# Mutating a nanobody against a DUF4296 domain-containing protein

The target is a DUF4296 domain-containing protein from Cytophagales.

Target sequence: MKKTISLFAMLLISIFYCYQTSYAQQANGISAEQKAKVKAQIAEDIAKLSLNDGQKKSYKDITIKYVKQFQGLKNSSSGRFAKYRKFKSIISAKNKEMKKVLSKPQYQIYLDTQEKRIEEMKSRQ

Starting nanobody, numbered sequentially rather than by an antibody scheme: QVQLVESGGGLVQAEGSLRLSCLVSGDDAIDGFLGWYRQAPGKQREFVARIFDPDQILYADSVRGRFTISKDNSKKTLYLQMGSLQPEDTAVYYCRLILYGIYWGQGTQVTVSS

A model of the two together, with the target as the first chain:
Amino acid sequence: MKKTISLFAMLLISIFYCYQTSYAQQANGISAEQKAKVKAQIAEDIAKLSLNDGQKKSYKDITIKYVKQFQGLKNSSSGRFAKYRKFKSIISAKNKEMKKVLSKPQYQIYLDTQEKRIEEMKSRQ
Amino acid sequence: QVQLVESGGGLVQAEGSLRLSCLVSGDDAIDGFLGWYRQAPGKQREFVARIFDPDQILYADSVRGRFTISKDNSKKTLYLQMGSLQPEDTAVYYCRLILYGIYWGQGTQVTVSS
């Protein structure tokens, strides 16, 4: 149903929006607006997690790596269920990499923030 | 169609244990993002636990170490094993699914007496 697809698309767009905008593909390279939004989200996360300098670099690199994978998923011609499974796989892989960089307390804050962002997206539907 | 039915709630003494079940009906529904939330009287609904994949489980700080989330794909059932229960765990517990939309069960009452 279109409403169900719209909710799934909004979930992807919300997570995608946290790392880059839906306008990612409009120019030669990544748009300045999208780069600014990704940078702003990373800055917010750095502050919330109290990352040290070594962690900041890894956090940024991992975030950018998985933004690219979300772009690939958005642009694919796959069916709804296949996109959902891939979306889940991308989130799972990102979280596993973040777990290696973040301390146990930081990792819990990271995951709690992810859940809160999902809840905020739901409340705006 | 997608349907979530919680069961296993009841009255239990402090330090007791209880296992909640959520029967998850519908094509592909058991493969969705499943979790448990709760709502105590006069409070907002709050996160308890979620499971993305068998190896990615999240708990709220208030229940970590006491509660265990799991699922059985063959029985299409999500579980919440609750141990070391305290009066502040008293709430209506809800099963939640994110798949093609966001789905909630009707809830099951858990009451922990001192």

Every structure and binding change here is a computed prediction, with nothing measured in a laboratory.

## Aspartate 53 to glycine, leucine 99 to histidine

In the starting nanobody, the initial template, CDR2's Asp53 hydrogen-bonds to target Ser92, and CDR3's Leu99 rests against target Tyr84. True or false: this candidate is predicted to bind less tightly than the template?

Result: True. It has no reliable modelled pose. Glycine cannot make the side-chain hydrogen bond and histidine is more polar than leucine, so either mutation could be responsible.

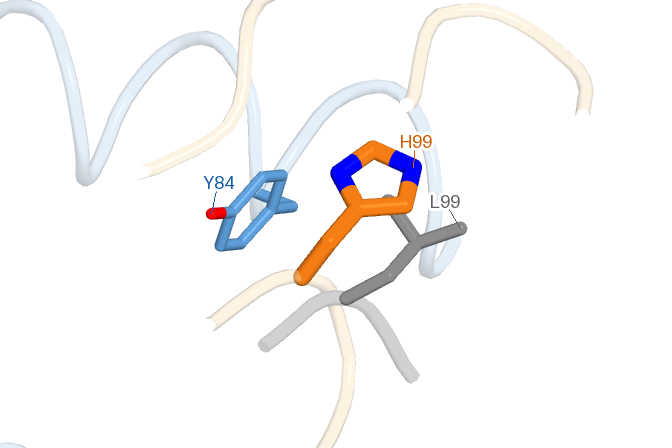
Leucine 99 to histidine beside target Tyr84, with the old side chain gray, the new one orange and target residues blue. Throughout, dashed lines are the polar contacts of just the one model drawn; some don't hold up in repeat predictions, and the text doesn't count them.

## Glycine 32 to leucine, arginine 96 to threonine

Gly32 in CDR1 grazes target Tyr84 and Lys88, while Arg96 in CDR3 forms a salt bridge with target Glu115. Which way do these mutations shift predicted affinity?

Result: Downward. The nanobody's placement becomes uncertain. Added bulk at position 32 and the missing charge pair are both plausible causes.

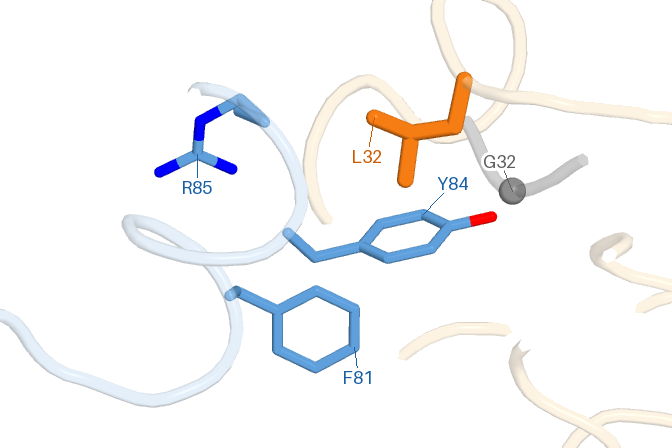
Glycine 32 to leucine, with target Phe81, Tyr84 and Arg85.

## Leucine 58 to phenylalanine, isoleucine 98 to threonine

CDR2's Leu58 lies against target Leu111, and CDR3's Ile98 makes a backbone hydrogen bond to target Tyr84. Is this candidate modelled as a stronger or weaker binder than the template?

Result: Weaker, with no dependable pose to inspect. The phenyl ring may fit poorly, or threonine may offer too little nonpolar surface.

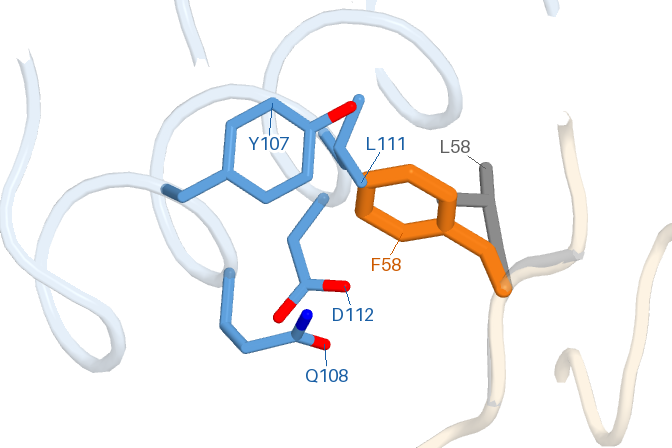
Leucine 58 to phenylalanine, overlaid on the template's pose, with target Tyr107, Gln108, Leu111 and Asp112.

## Glycine 32 to arginine

Nanobody Gly32, lightly touching target Tyr84 and Lys88, now changes alone. Is this candidate predicted to be the better binder?

Result: No, it is predicted worse, and its pose is unresolved. Leucine here also belongs to a poorer candidate, which suggests limited room or a loop that needs glycine's flexibility. Repulsion from target Lys88 could add to arginine's cost.

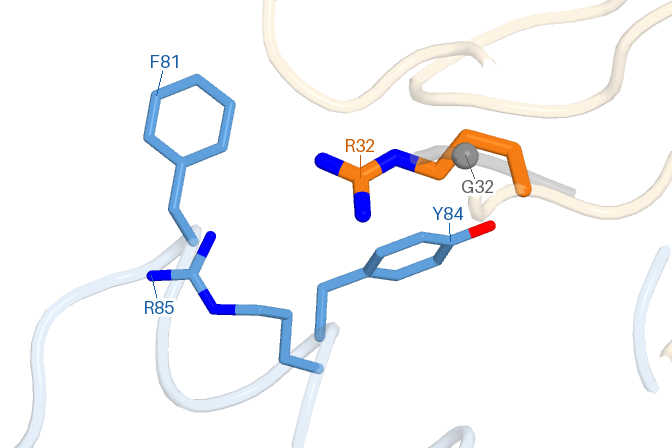
Glycine 32 to arginine, with target Phe81, Tyr84 and Arg85.

## Tyrosine 59 to arginine, isoleucine 98 to proline

Tyr59 in CDR2 brushes target Gln108 and Asp112, and the backbone of nanobody Ile98 bonds to target Tyr84. Do these mutations leave predicted affinity intact?

Result: No, it drops sharply, and no trustworthy pose emerges. Proline restricts the backbone and lacks an amide hydrogen, so it may disrupt that bond, although the arginine could also contribute.

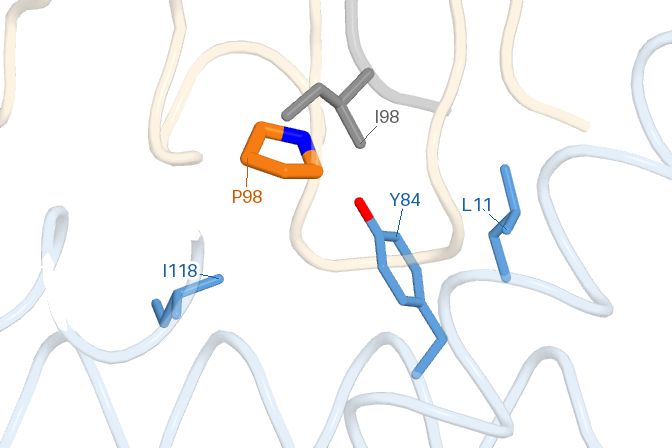
Isoleucine 98 to proline, with target Leu11, Tyr84 and Ile118.

## Aspartate 55 to asparagine, glutamine 56 to leucine

In CDR2, Asp55 forms a salt bridge with target Lys96. Its neighbor Gln56 leans on target Ser92 and hydrogen-bonds to that residue's backbone and to target Asn95. True or false: this candidate is expected to bind less tightly?

Result: True. Its contacts cannot be assigned reliably, but the mutations remove a charge and a hydrogen-bonding side chain that probably suit this polar stretch of helix.

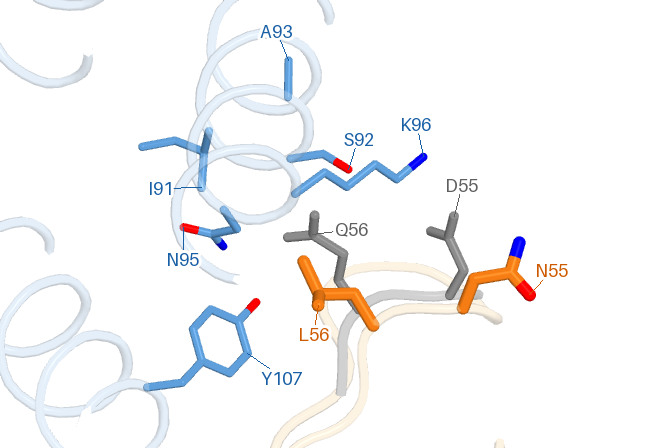
Aspartate 55 to asparagine and glutamine 56 to leucine, with target Ser92, Asn95 and Lys96.

## Phenylalanine 52 to tyrosine, isoleucine 102 to leucine

CDR2's Phe52 contacts target Ile91 and bonds through its backbone to target Lys88. CDR3's Ile102 touches target Lys122. In which direction does computed affinity move?

Result: Neither; it is likely unchanged, and the template stays. Tyr52 keeps the backbone bond but leaves target Ile91, which nanobody Phe33 picks up. Leu102 meets target Glu119. These conservative mutations seem to redistribute contacts without net benefit.

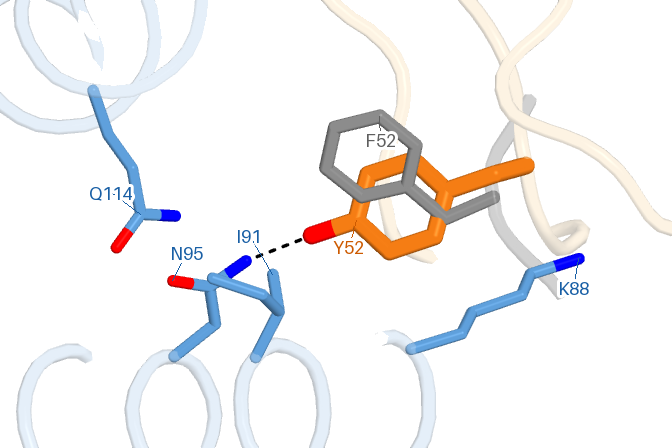
Phenylalanine 52 to tyrosine, with target Lys88, Ile91, Asn95 and Gln114.

## Tyrosine 103 to arginine

Tyr103 in CDR3 has no persistent contact with the target. Is the arginine candidate a stronger or weaker binder in prediction?

Result: Neither; it is about on par and is not adopted. Arg103 makes no lasting contact either, which probably explains the tolerance, although some contacts change elsewhere.

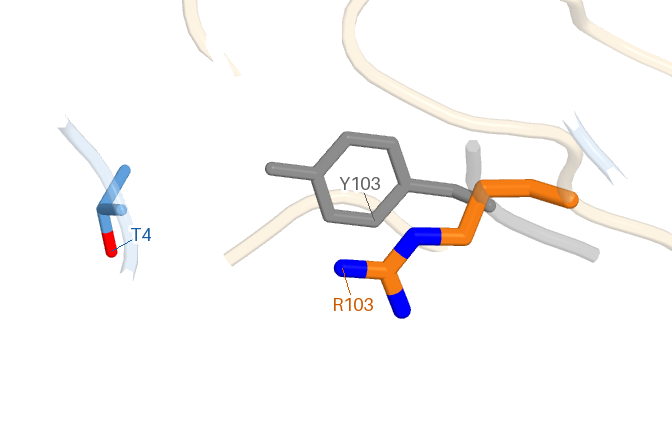
Tyrosine 103 to arginine, with target Thr4.

## Leucine 99 to tyrosine, tyrosine 100 to glutamate

In CDR3, Leu99 sits against target Tyr84, and Tyr100 against target Arg80 and Phe81. Is this candidate predicted to bind better?

Result: No, it is predicted comparable, so the template stands. The pose shifts, with Tyr99 touching target Phe81 and Tyr84 and Glu100 keeping the old tyrosine's partners. New packing may offset the hydrogen bonds lost between framework Tyr37 and target Glu115 and Glu119.

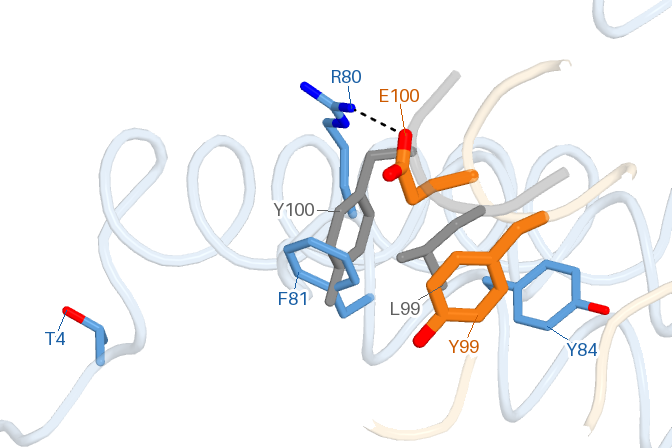
Leucine 99 to tyrosine and tyrosine 100 to glutamate, with target Arg80, Phe81 and Tyr84.

## Tyrosine 100 to aspartate

A short acid replaces the nanobody ring that rests on target Arg80 and Phe81. Does modelled affinity stay intact?

Result: Yes, though the mutation is not carried forward. Asp100 loses target Phe81 but forms a salt bridge with target Arg80. In this template, a charge pair apparently compensates for aromatic packing.

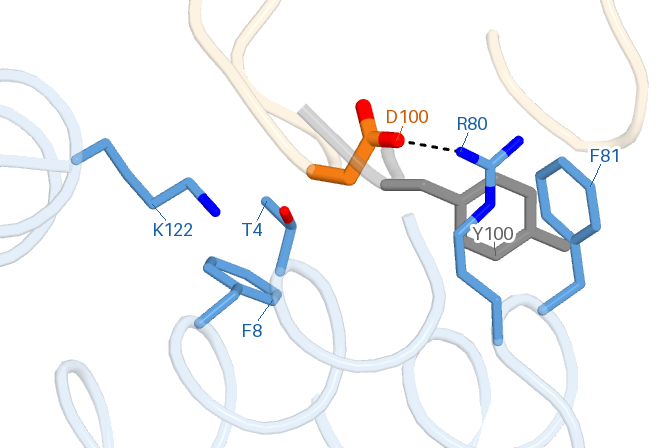
Tyrosine 100 to aspartate, with target Arg80, Phe81 and Lys122.

## Glutamine 56 to serine, leucine 58 to asparagine

In CDR2, Gln56 hydrogen-bonds to target Asn95 and the backbone of target Ser92, while Leu58 contacts target Leu111. True or false: this candidate is predicted to bind less tightly?

Result: False; it is predicted to bind far more tightly and becomes the template. Ser56 keeps the bond to target Asn95, and Asn58 bonds to both the backbone and side chain of target Gln108. The pose shifts: nanobody Asp31 gains a salt bridge to target Lys88, and nanobody Phe33 gains target Ile91 while losing its backbone bond to target Tyr84. A shorter side chain and a new polar anchor may seat the nanobody better, but neither mutation is tested alone.

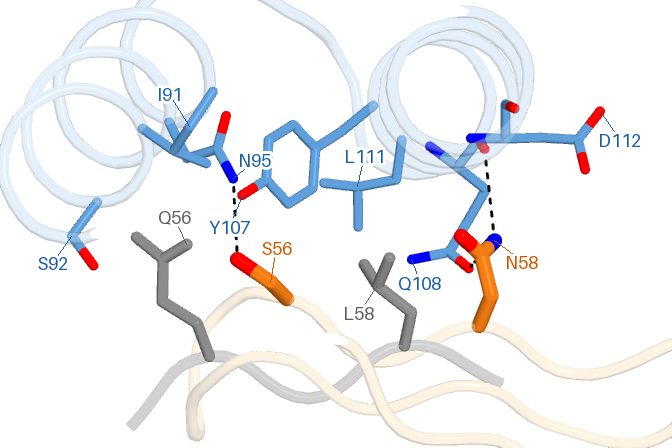
Glutamine 56 to serine and leucine 58 to asparagine, with target Ser92, Asn95, Gln108 and Leu111.

## Phenylalanine 33 to asparagine, isoleucine 98 to leucine

In the new template, CDR1's Phe33 nestles among target Phe87, Ile91, Glu115 and Ile118. Nanobody Ile98 lies against target Ile118, Glu119 and Lys122, its backbone bonded to target Tyr84. Which way does predicted affinity go?

Result: Steeply downward, leaving no credible pose. A small amide probably cannot replace a ring in this largely hydrophobic patch, and leucine's different branching may also matter.

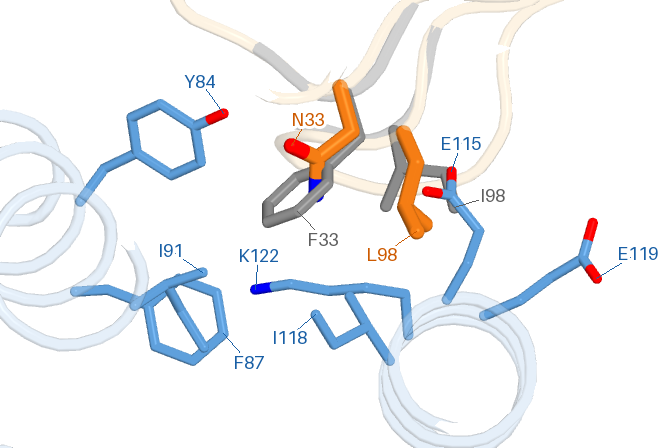
Phenylalanine 33 to asparagine and isoleucine 98 to leucine, overlaid on the template's pose, with target Tyr84, Phe87, Ile91 and Ile118.

## Aspartate 53 to alanine

Nanobody Asp53 still hydrogen-bonds to target Ser92. Is the alanine candidate expected to be a stronger or weaker binder?

Result: Much weaker. Ala53 has no stable contact, and the loss seems to spread along CDR2: Asp55 loses a salt bridge to target Lys99, and Asn58 a hydrogen bond to target Gln108. Aspartate may hold the loop in position, which also fits the earlier decline with glycine.

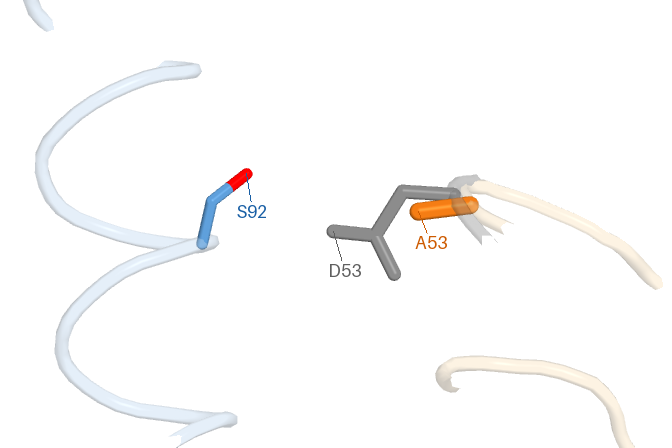
Aspartate 53 to alanine, with target Ser92.

## Isoleucine 98 to lysine

The side chain of nanobody Ile98 fits against target Ile118, Glu119 and Lys122. Is lysine predicted to make the better binder?

Result: No, it is predicted far worse. Lys98 retains the backbone bond to target Tyr84 but loses the packing, and nanobody Phe33 loses target Ile91 and Glu115. Isoleucine's branched, nonpolar shape appears important, consistent with the candidates carrying threonine, proline or leucine here.

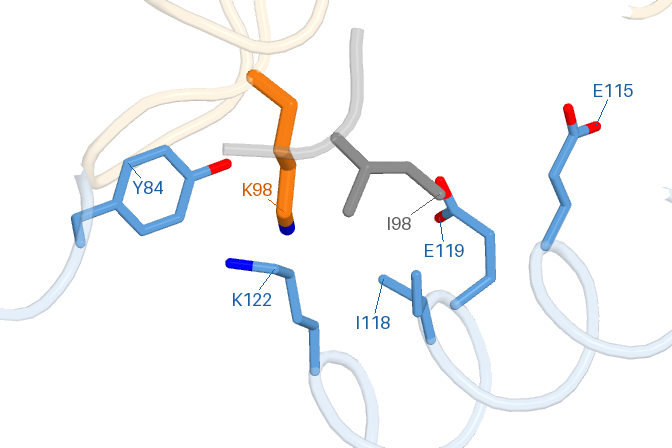
Isoleucine 98 to lysine, with target Tyr84, Ile118, Glu119 and Lys122.

## Tyrosine 100 to asparagine

Nanobody Tyr100 now spans target Arg80, Phe81 and Tyr84. Does asparagine preserve computed affinity?

Result: No, it drops. Asn100 only skims target Lys122, and nanobody Phe33 loses target Phe87 and Ile91. The likely reason is that asparagine offers neither a ring's surface nor the charge aspartate supplies in the earlier template.

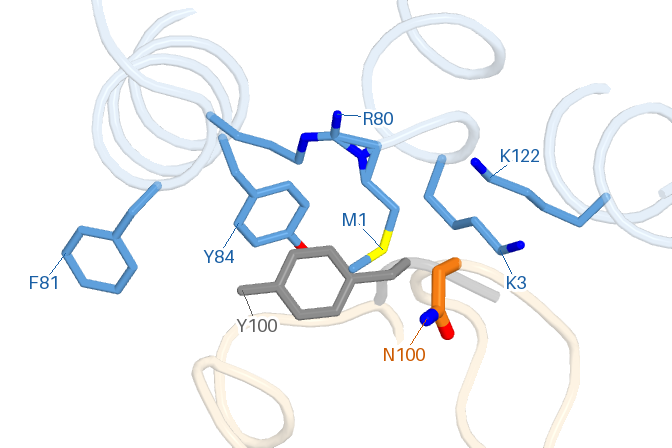
Tyrosine 100 to asparagine, with target Arg80, Phe81, Tyr84 and Lys122.

## Aspartate 31 to leucine, tyrosine 100 to phenylalanine

CDR1's Asp31 lies against target Lys88 in a salt bridge, and CDR3's Tyr100 covers target Arg80, Phe81 and Tyr84. True or false: this candidate is modelled as binding less tightly?

Result: False; predicted binding is roughly equal, and the template is retained. Leu31 still touches target Lys88, and Phe100 keeps the ring's contacts. That salt bridge and the tyrosine hydroxyl appear dispensable, at least when changed together.

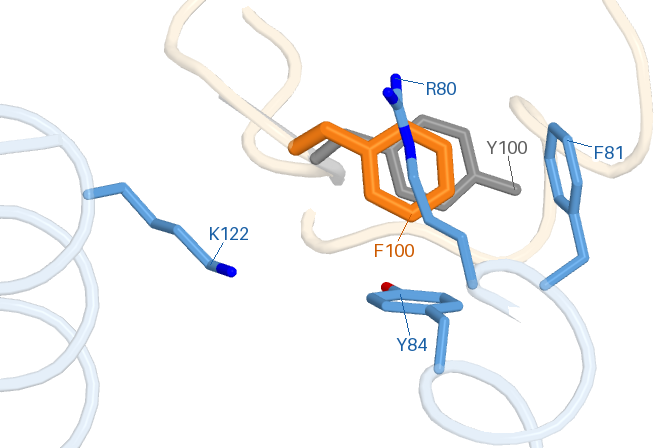
Tyrosine 100 to phenylalanine, with target Arg80, Phe81 and Tyr84.

## Serine 56 to threonine, tyrosine 100 to glutamate

Nanobody Ser56 hydrogen-bonds to target Asn95, while nanobody Tyr100 rests on target Arg80, Phe81 and Tyr84. Where does expected affinity head?

Result: Far downward, with the pose too uncertain to read. Threonine's extra methyl may crowd CDR2, or glutamate, tolerated in an earlier candidate, may suit the shifted pose poorly.

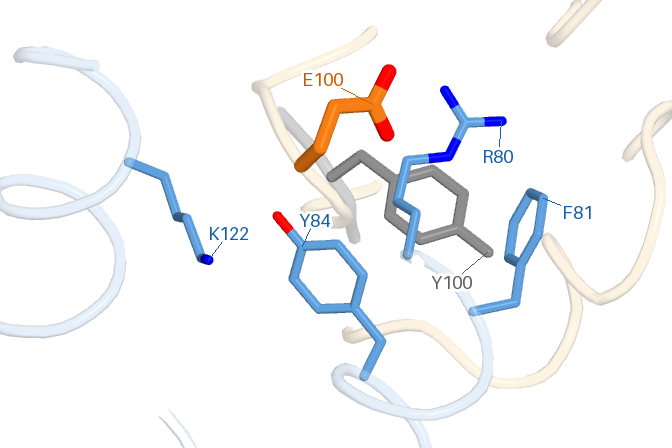
Tyrosine 100 to glutamate, with target Arg80, Phe81 and Tyr84.

## Phenylalanine 52 to leucine

Phe52 in CDR2 presses against target Lys88, Ile91 and Ser92. Is the leucine candidate predicted to be stronger or weaker?

Result: Stronger, and it becomes the template. Leu52 keeps target Lys88 and Ile91 but leaves Ser92, and nanobody Asp31 loses its packing with target Lys88. The contacts do not explain the gain; perhaps a smaller hydrophobic group fits the helix more comfortably.

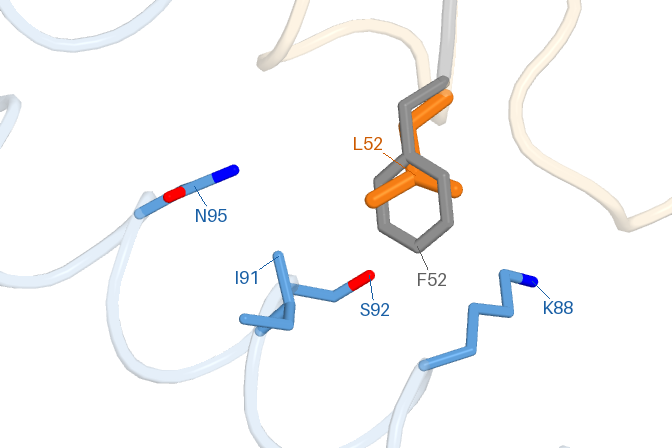
Phenylalanine 52 to leucine, with target Lys88, Ile91, Ser92 and Asn95.

## Leucine 52 to threonine, tyrosine 100 to glutamate

Nanobody Leu52 contacts target Lys88 and Ile91, and nanobody Tyr100 contacts target Arg80, Phe81 and Tyr84. Is this candidate predicted to be the better binder?

Result: No, it is predicted worse. Thr52 touches target Lys88 and makes a backbone bond to it, but loses target Ile91. Glu100 keeps only target Tyr84. Reduced nonpolar packing at either site could account for the decline.

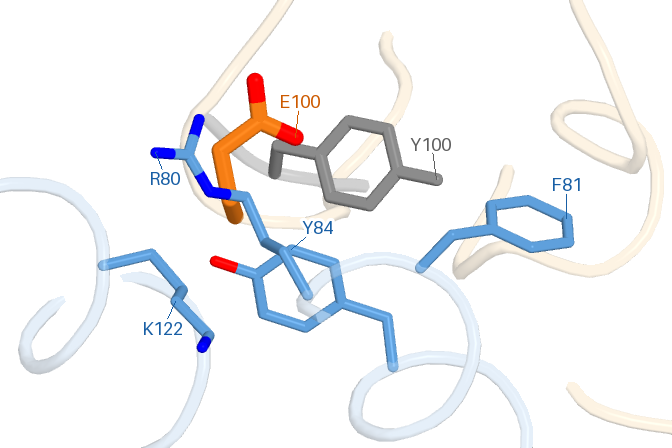
Tyrosine 100 to glutamate, with target Arg80, Phe81, Tyr84 and Lys122.

## What does this target want from a binder?

The best design carries phenylalanine 52 to leucine, glutamine 56 to serine and leucine 58 to asparagine. It is predicted to bind far better than the start, with a confidently modelled interface.

Final sequence: QVQLVESGGGLVQAEGSLRLSCLVSGDDAIDGFLGWYRQAPGKQREFVARILDPDSINYADSVRGRFTISKDNSKKTLYLQMGSLQPEDTAVYYCRLILYGIYWGQGTQVTVSS

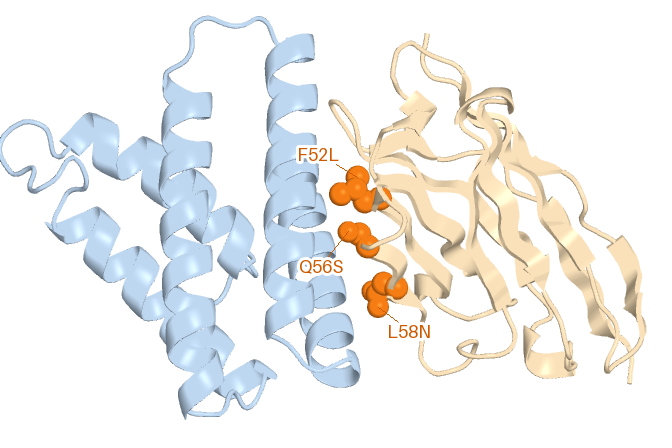
The whole final complex, with the target pale blue, the nanobody pale orange and side chains that differ from the start as orange spheres.

The predictions favor hydrophobic side chains against the target's helices: Phe33 on target Phe87, Ile91 and Ile118, Ile98 on target Ile118, and leucine over phenylalanine at nanobody position 52. In the final pose they also favor an aromatic ring at nanobody position 100, either tyrosine or phenylalanine, across target Arg80, Phe81 and Tyr84.

Around this packing, they favor short polar residues in CDR2: Asp53 for target Ser92, and Ser56 together with Asn58 for target Asn95 and Gln108. The best design also pairs nanobody Arg50, Asp55 and Arg96 with target Asp112, Lys99 and Glu115, respectively, though no candidate isolates these salt bridges.

In the nanobody, the predictions argue against bulk at position 32, removing the Asp53 side chain, replacing Ile98, or exchanging the ring at position 100 for a polar residue once Ser56 and Asn58 are in place. A mutation tolerated in one pose needs checking again when the pose moves.